# Substitutions in a minibinder against Cmr5

The target was Cmr5, a CRISPR type III-B/RAMP module-associated protein from Pseudothermotoga hypogea: MRNLELEMARRAMEKVKEVANEAQSKQEYLTLARKLGSMIIQNGLIGTIAYLKNKSQGSVILGHLNELVSQQIPVDISKPESVPERDYFKVQAVALEASKWLKRYAEILLKE

The starting binder had 64 residues: QSLAEKLKKEIKKMIKKLSKVDNPFLKFEIKLMKKYMKSDDISEEDVIIAFKLLVSYYIFFILQ

Modelled complex:
Amino acid sequence: MRNLELEMARRAMEKVKEVANEAQSKQEYLTLARKLGSMIIQNGLIGTIAYLKNKSQGSVILGHLNELVSQQIPVDISKPESVPERDYFKVQAVALEASKWLKRYAEILLKE
Amino acid sequence: QSLAEKLKKEIKKMIKKLSKVDNPFLKFEIKLMKKYMKSDDISEEDVIIAFKLLVSYYIFFILQ
């Protein structure tokens, strides 16, 4: 548990640094990252994924979220029908935690 | 009492309050979670995960 949390934090930082280094659309990514956790809570992961697929930077942050989740649970959230019903709440919990790290680093690295 | 038993007790309290929230996703999530929390093979780790997730919902829907 302790090592997995640190690894998620490190991976989230790496992914947000990639956004910072490529400059275009940093502000859209930051806006989405700020909304991500509340979207997951209010609409669920599946609804959040559908929303992100319709946004220009949505595929980027969805890819980051998927990578962070798959590090702990071997699922591809971009294909939510593939998530076993029995594992859904676990995937939801991991995704919510990942969204908190992505938001934290987006605010640190992309603000300004 | 085991950690899992203590957490299940707190989970039941949170679910009681959260069940009153008028949010379709939350109603779906609680129904699904109740189904799997009754399973004989639910692990202590799964109970901890469920507890943490419900705390996040409780903070957002009840305490805000």

The site was mostly helical, centred on target residues Ile41 to Gly44 and Glu85 to Ala93. The binder faced it with helices 2 and 3, covering the target's hydrophobic Ile41 and Phe89 and forming salt bridges to its Glu85, Arg86 and Lys90. All structures and binding outcomes here were computed, not measured.

## Step 1: Lysine in place of Phe61

With lysine in place of Phe61, the binder was predicted to bind far less readily than the starting design, the initial reference. In helix 3, Phe61 had rested against target Ile41. The variant could not be placed reliably, so loss of that hydrophobic contact was only a possible cause.

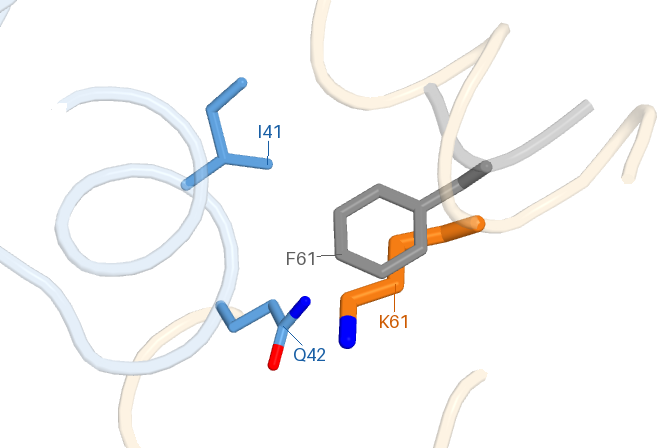
Lysine (orange) in place of binder Phe61 (gray), with target Ile41 and Gln42 (blue). Each close-up shows one of several predicted models, with close polar atoms joined by dashes; the text goes by what most predictions agree on, which may be fewer bonds.

## Step 2: Isoleucine in place of Phe61

For isoleucine at the same position, the computed verdict was a severely impaired binder. No dependable binding geometry emerged. Since isoleucine is also nonpolar, hydrophobicity alone seemed insufficient beside target Ile41.

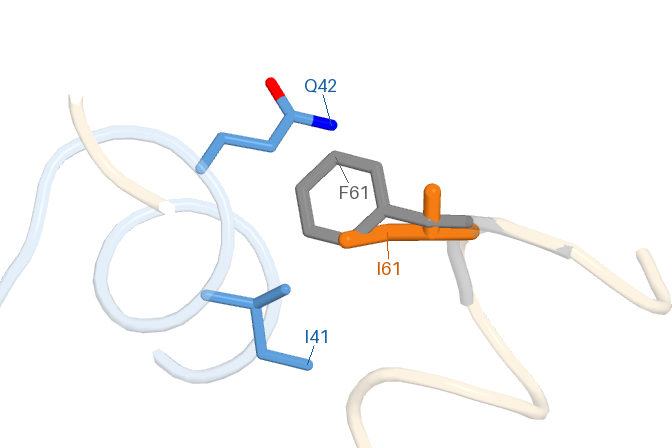
Isoleucine in place of binder Phe61, with target Ile41 and Gln42.

## Step 3: Isoleucine in place of Leu53

Following substitution of isoleucine for Leu53, the modelled complex was much less stable. This helix 3 leucine had nestled against target Phe89, Gln92 and Ala93. Isoleucine branches nearer the backbone and may have fitted poorly, but the variant's placement was too uncertain to tell.

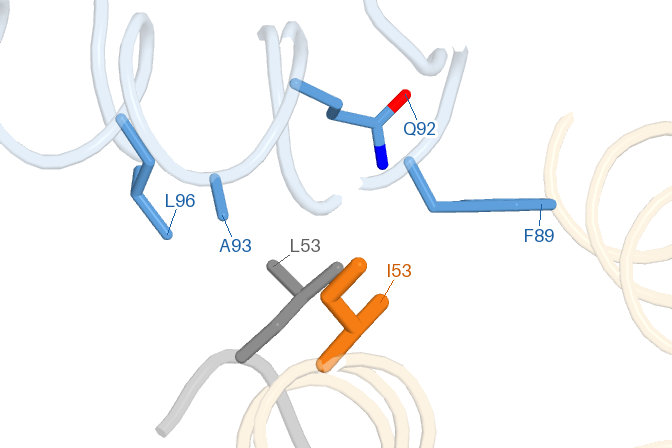
Isoleucine in place of binder Leu53, with target Phe89, Gln92, Ala93 and Leu96.

## Step 4: Methionine in place of Phe25

Against the reference, the variant with methionine in place of Phe25 was predicted to bind far more weakly. The helix 2 ring had covered target Ile41, Asn43 and Gly44, whereas methionine kept only Asn43. Binder Glu29 gained contact with target Gln92, apparently too little to offset losing a broad aromatic surface.

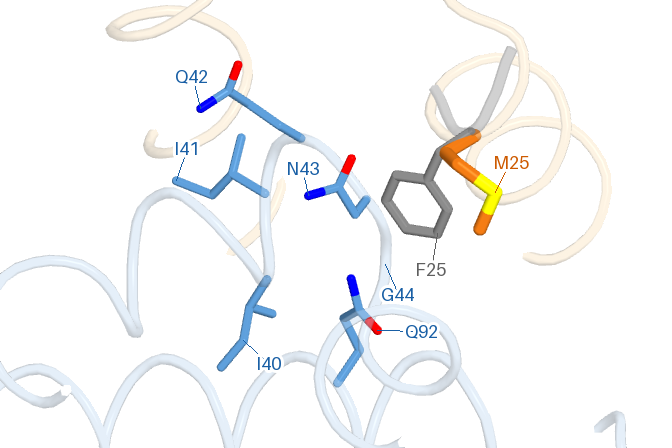
Methionine in place of binder Phe25, with target Ile40 to Gly44 and Gln92.

## Step 5: Histidine in place of Tyr57

Per the model, histidine in place of Tyr57 probably lowered affinity sharply. From helix 3, tyrosine had lain against target Ile41 and hydrogen-bonded to target Gln92. The shorter histidine may have failed to span that gap, though there was no trustworthy arrangement to inspect.

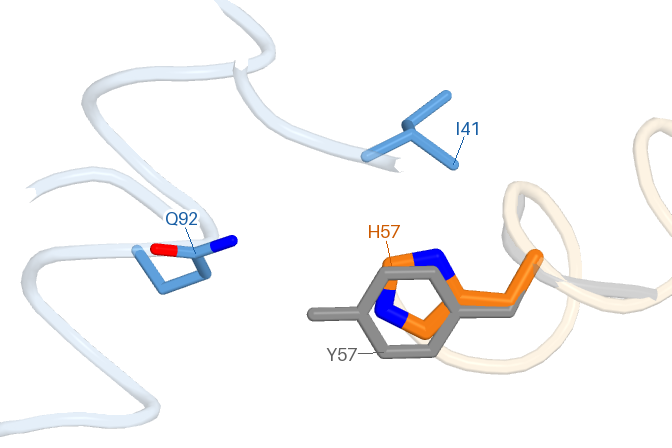
Histidine in place of binder Tyr57, overlaid on the earlier design's pose, with target Ile41 and Gln92.

## Step 6: Phenylalanine in place of Tyr57

According to the structural model, phenylalanine in place of Tyr57 greatly decreased binding. The variant's position on the target was unresolved. Only the hydroxyl had been removed, which suggested that the hydrogen bond to target Gln92 mattered.

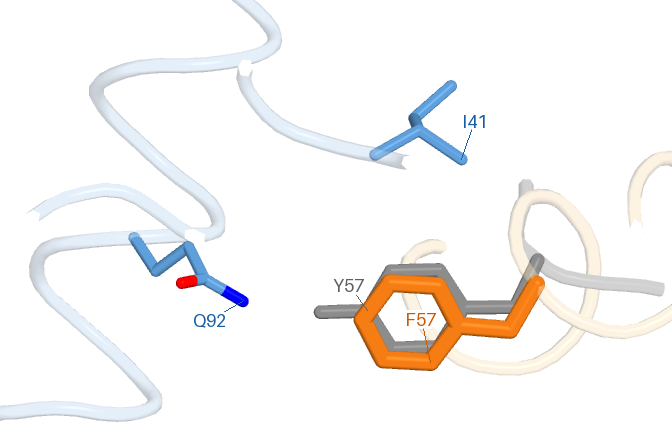
Phenylalanine in place of binder Tyr57, with target Ile41 and Gln92.

## Step 7: Tryptophan in place of Tyr36

With tryptophan in place of Tyr36, the binder was expected to bind less readily. Tyrosine, in helix 2, had leaned on target Arg86; tryptophan met target Phe89 instead. The bulkier ring perhaps gave up a useful contact for a surface that other binder residues already covered.

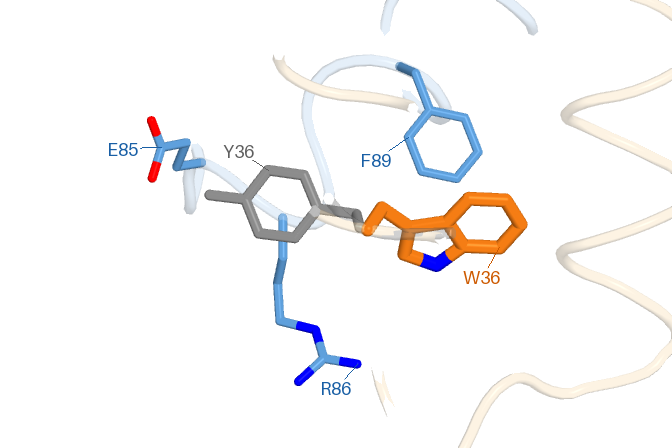
Tryptophan in place of binder Tyr36, with target Glu85, Arg86 and Phe89.

## Step 8: Isoleucine in place of Tyr57

The predicted verdict on isoleucine in place of Tyr57 was a greatly impaired binder. Isoleucine only grazed target Ile41 and could not hydrogen-bond to target Gln92, although binder Glu29 now did. Binder Asn23 lost its hydrogen bond to the target's Gln42 backbone, and binder Phe25 and Ile49 parted from target Gly44 and Phe89, respectively. A short, nonpolar side chain seemed ill suited here.

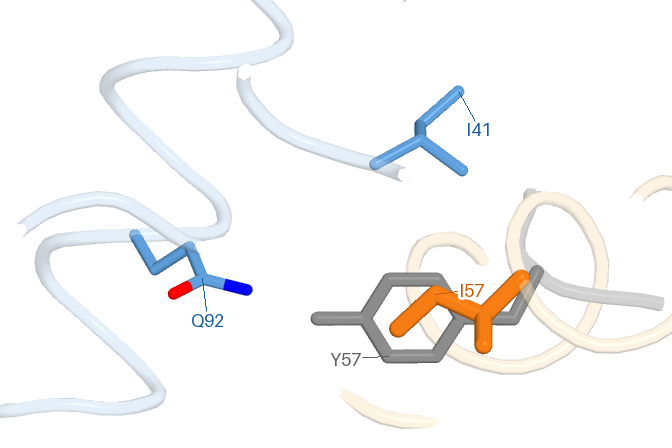
Isoleucine in place of binder Tyr57, with target Ile41 and Gln92.

## Step 9: Lysine in place of Tyr57

Following substitution of lysine for Tyr57, the modelled complex was more stable, and this variant became the reference. Lysine preserved the packing against target Ile41 and the hydrogen bond to target Gln92, while adding hydrogen bonds to the target backbone at Ile40 and Ile41. Its long, flexible chain and terminal amine plausibly combined reach and polarity in a way histidine, phenylalanine and isoleucine could not.

Elsewhere, binder Phe25 reached target Gly47, and binder Glu29 gained packing and a hydrogen bond with target Tyr88. Binder Asn23, Phe25 and Ile49 lost the same contacts as in step 8, so those losses alone were unlikely to explain that earlier result.

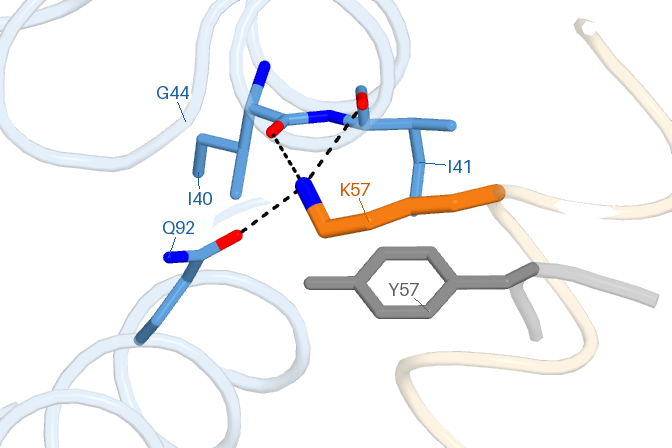
Lysine in place of binder Tyr57, with target Ile40, Ile41, Gly44 and Gln92.

## Step 10: Tyrosine in place of Phe25

The variant with tyrosine in place of Phe25 and the Lys57 reference were predicted to bind about equally. Either ring sat against target Asn43 and Gly47, and the hydroxyl found no evident partner. Phe25 stayed.

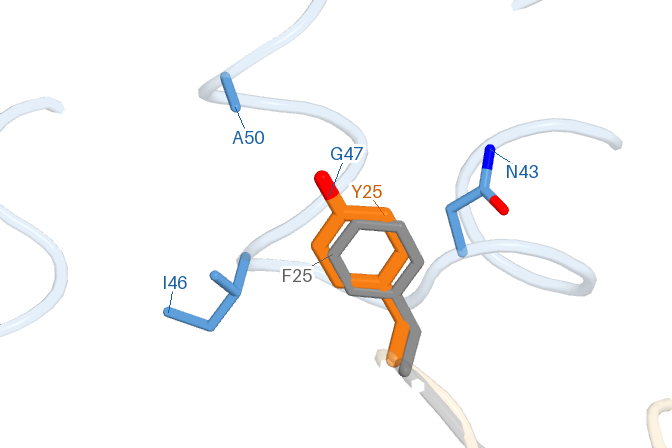
Tyrosine in place of binder Phe25, with the target's Asn43, Ile46, Gly47 and Ala50.

## Step 11: Tryptophan in place of Phe28

Per the model, tryptophan in place of Phe28 probably left affinity about the same. In helix 2, phenylalanine had touched target Ile46, and the larger ring extended to target Tyr88 as well. The added surface apparently contributed little, and the substitution was not kept.

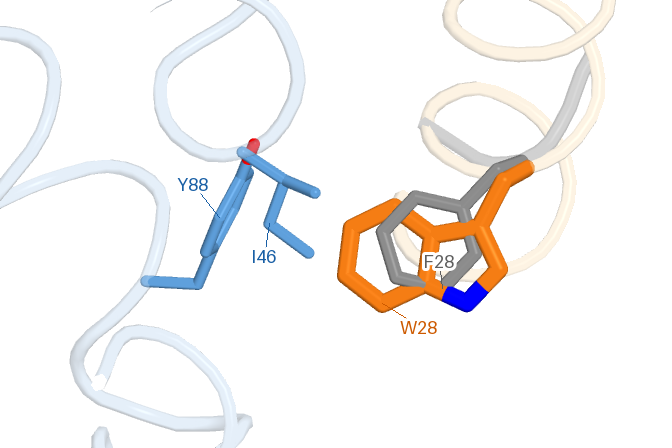
Tryptophan in place of binder Phe28, with target Ile46 and Tyr88.

## Step 12: Glutamine in place of Phe28

According to the structural model, glutamine in place of Phe28 left binding essentially unaffected. Glutamine scarcely reached target Ile46, suggesting that the ring's packing there was dispensable. Binder Glu29 shifted from target Phe89 to Gly44, and binder Leu53 gained target Ala93. Meanwhile, binder Leu32 lost target Glu85, and binder Lys57 lost its bond to the target's Ile40 backbone. The reference stood.

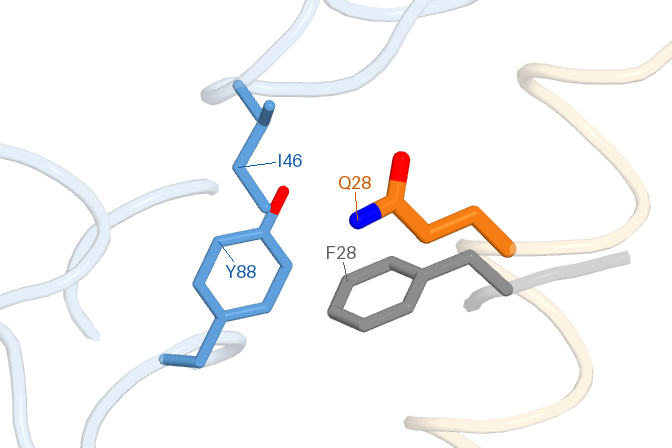
Glutamine in place of binder Phe28, with target Ile46 and Tyr88.

## Step 13: Leucine in place of Phe61

With leucine in place of Phe61, the binder was predicted to bind much as before, so Phe61 remained. Both side chains lay against target Gln42. Binder Asn23 gained a hydrogen bond to target Asn43, and binder Phe60 met target Ser38. The contrast with step 2 could have reflected leucine's shape or the Lys57 background, in which position 61 contacted target Gln42 rather than Ile41.

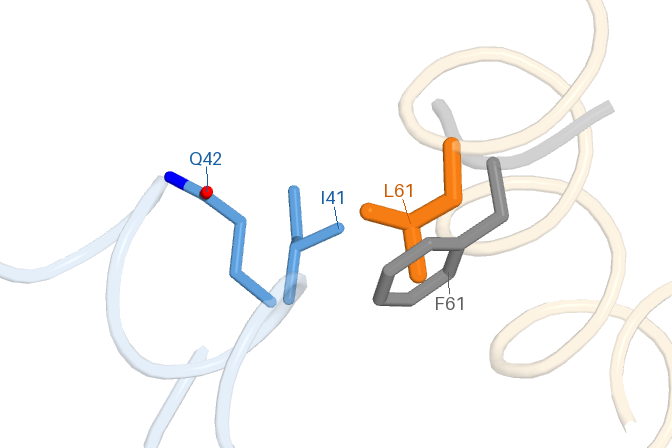
Leucine in place of binder Phe61, with target Ile41 and Gln42.

## Step 14: Isoleucine in place of Ala50

For isoleucine in place of binder Ala50, the computed verdict was an improved binder. Alanine, in helix 3, had made no persistent target contact, whereas isoleucine reached target Phe89, plausibly filling a gap beside its hydrophobic ring. Binder Tyr36 also gained hydrogen bonds to the target backbone at Glu85 and Arg86, and binder Leu53 settled against target Ala93. The design carrying Ile50 and Lys57 became the reference.

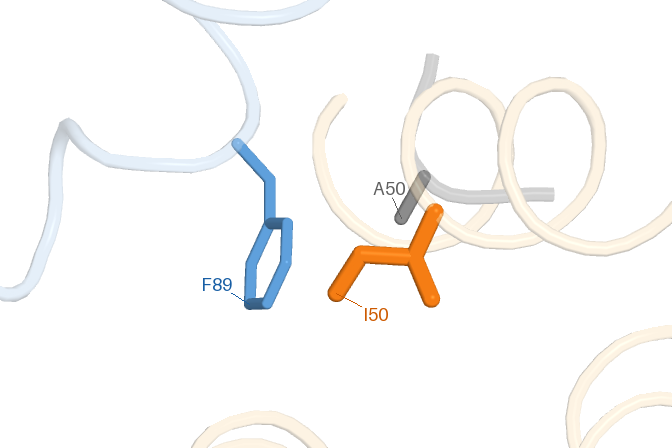
Isoleucine in place of binder Ala50, with target Phe89.

## Step 15: Tyrosine in place of Phe25

Following substitution of tyrosine for Phe25 in the new reference, the modelled complex was about equally stable. Tyrosine retained target Asn43 and Gly47 and added target Ile46. The two aromatic rings again seemed interchangeable, and Phe25 was retained.

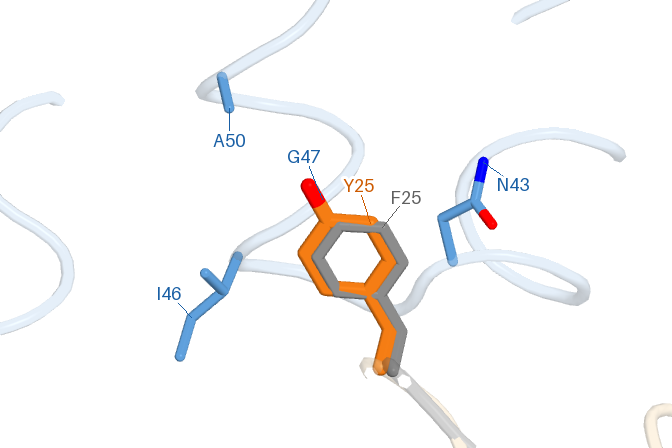
Tyrosine in place of binder Phe25, with the target's Asn43, Ile46, Gly47 and Ala50.

## Step 16: Glutamate in place of Asp46

Compared with the reference, glutamate in place of Asp46 gave about the same predicted binding. Aspartate, in helix 3, had only brushed target Lys90; the longer glutamate formed a salt bridge with target Arg86. A backbone hydrogen bond also appeared between binder Asp41 and that arginine. The cost of drawing charged groups out of water may have cancelled these gains, and Asp46 stayed.

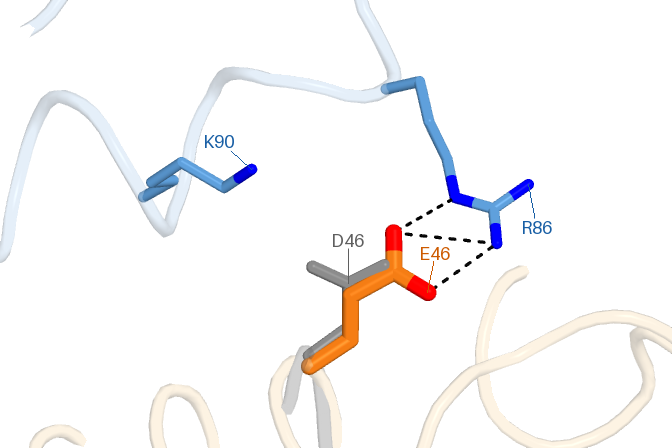
Glutamate in place of binder Asp46, with target Arg86 and Lys90.

## Step 17: Tryptophan in place of Phe28

Per the model, tryptophan in place of Phe28, now alongside Ile50, probably did not alter affinity. Phenylalanine already contacted target Ile46 and Tyr88 in this reference, as did tryptophan. A new hydrogen bond from binder Asn23 to target Asn43 brought no evident benefit, and the reference was unchanged.

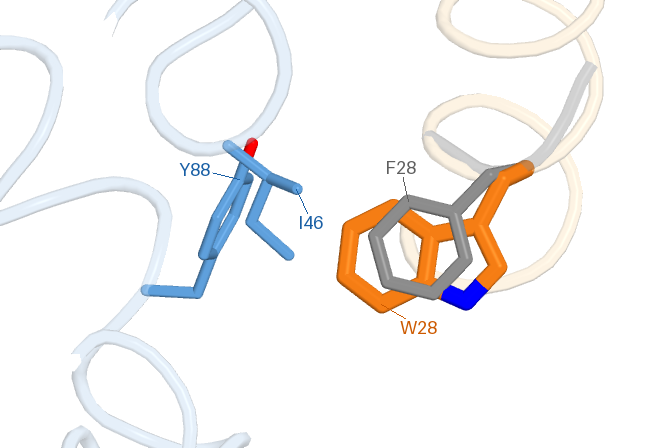
Tryptophan in place of binder Phe28, with target Ile46 and Tyr88.

## The final design and what the predictions favored

The best design carried isoleucine in place of Ala50 and lysine in place of Tyr57: QSLAEKLKKEIKKMIKKLSKVDNPFLKFEIKLMKKYMKSDDISEEDVIIIFKLLVSKYIFFILQ

It was predicted to bind far better than the starting design, with a confidently modelled interface.

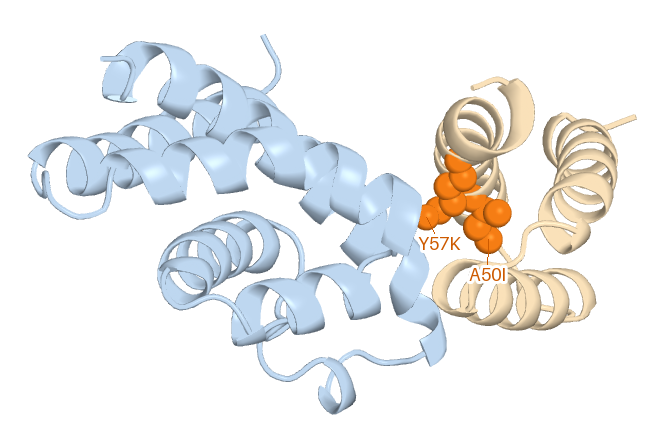
The final complex, with the target pale blue, the binder pale orange and the substituted Ile50 and Lys57 side chains as orange spheres.

The predictions favored a hydrophobic cluster around target Phe89, supplied by binder Leu32, Met33, Tyr36, Ile49, Ile50 and Leu53. Shape appeared to matter: isoleucine surpassed alanine at position 50 but fell far short of leucine at 53, and tyrosine was preferred to tryptophan at 36. Nearby, binder Glu29 hydrogen-bonded to target Tyr88 and Gln92, and binder Lys35 paired with target Glu85, though neither position was varied.

At binder position 57, they favored a long side chain with a hydrogen-bonding tip, best of all lysine, which linked target Ile41 and Gln92. Position 25 did best with an aromatic ring over target Asn43 and Gly47. Position 61 suited phenylalanine, with leucine tolerated in the Lys57 background.

On the starting binder, the predictions argued strongly against histidine, phenylalanine or isoleucine at 57, isoleucine at 53, methionine at 25, and lysine or isoleucine at 61. Extra contacts did not guarantee progress: neither a larger ring at binder position 28 nor a salt bridge from position 46 improved computed binding.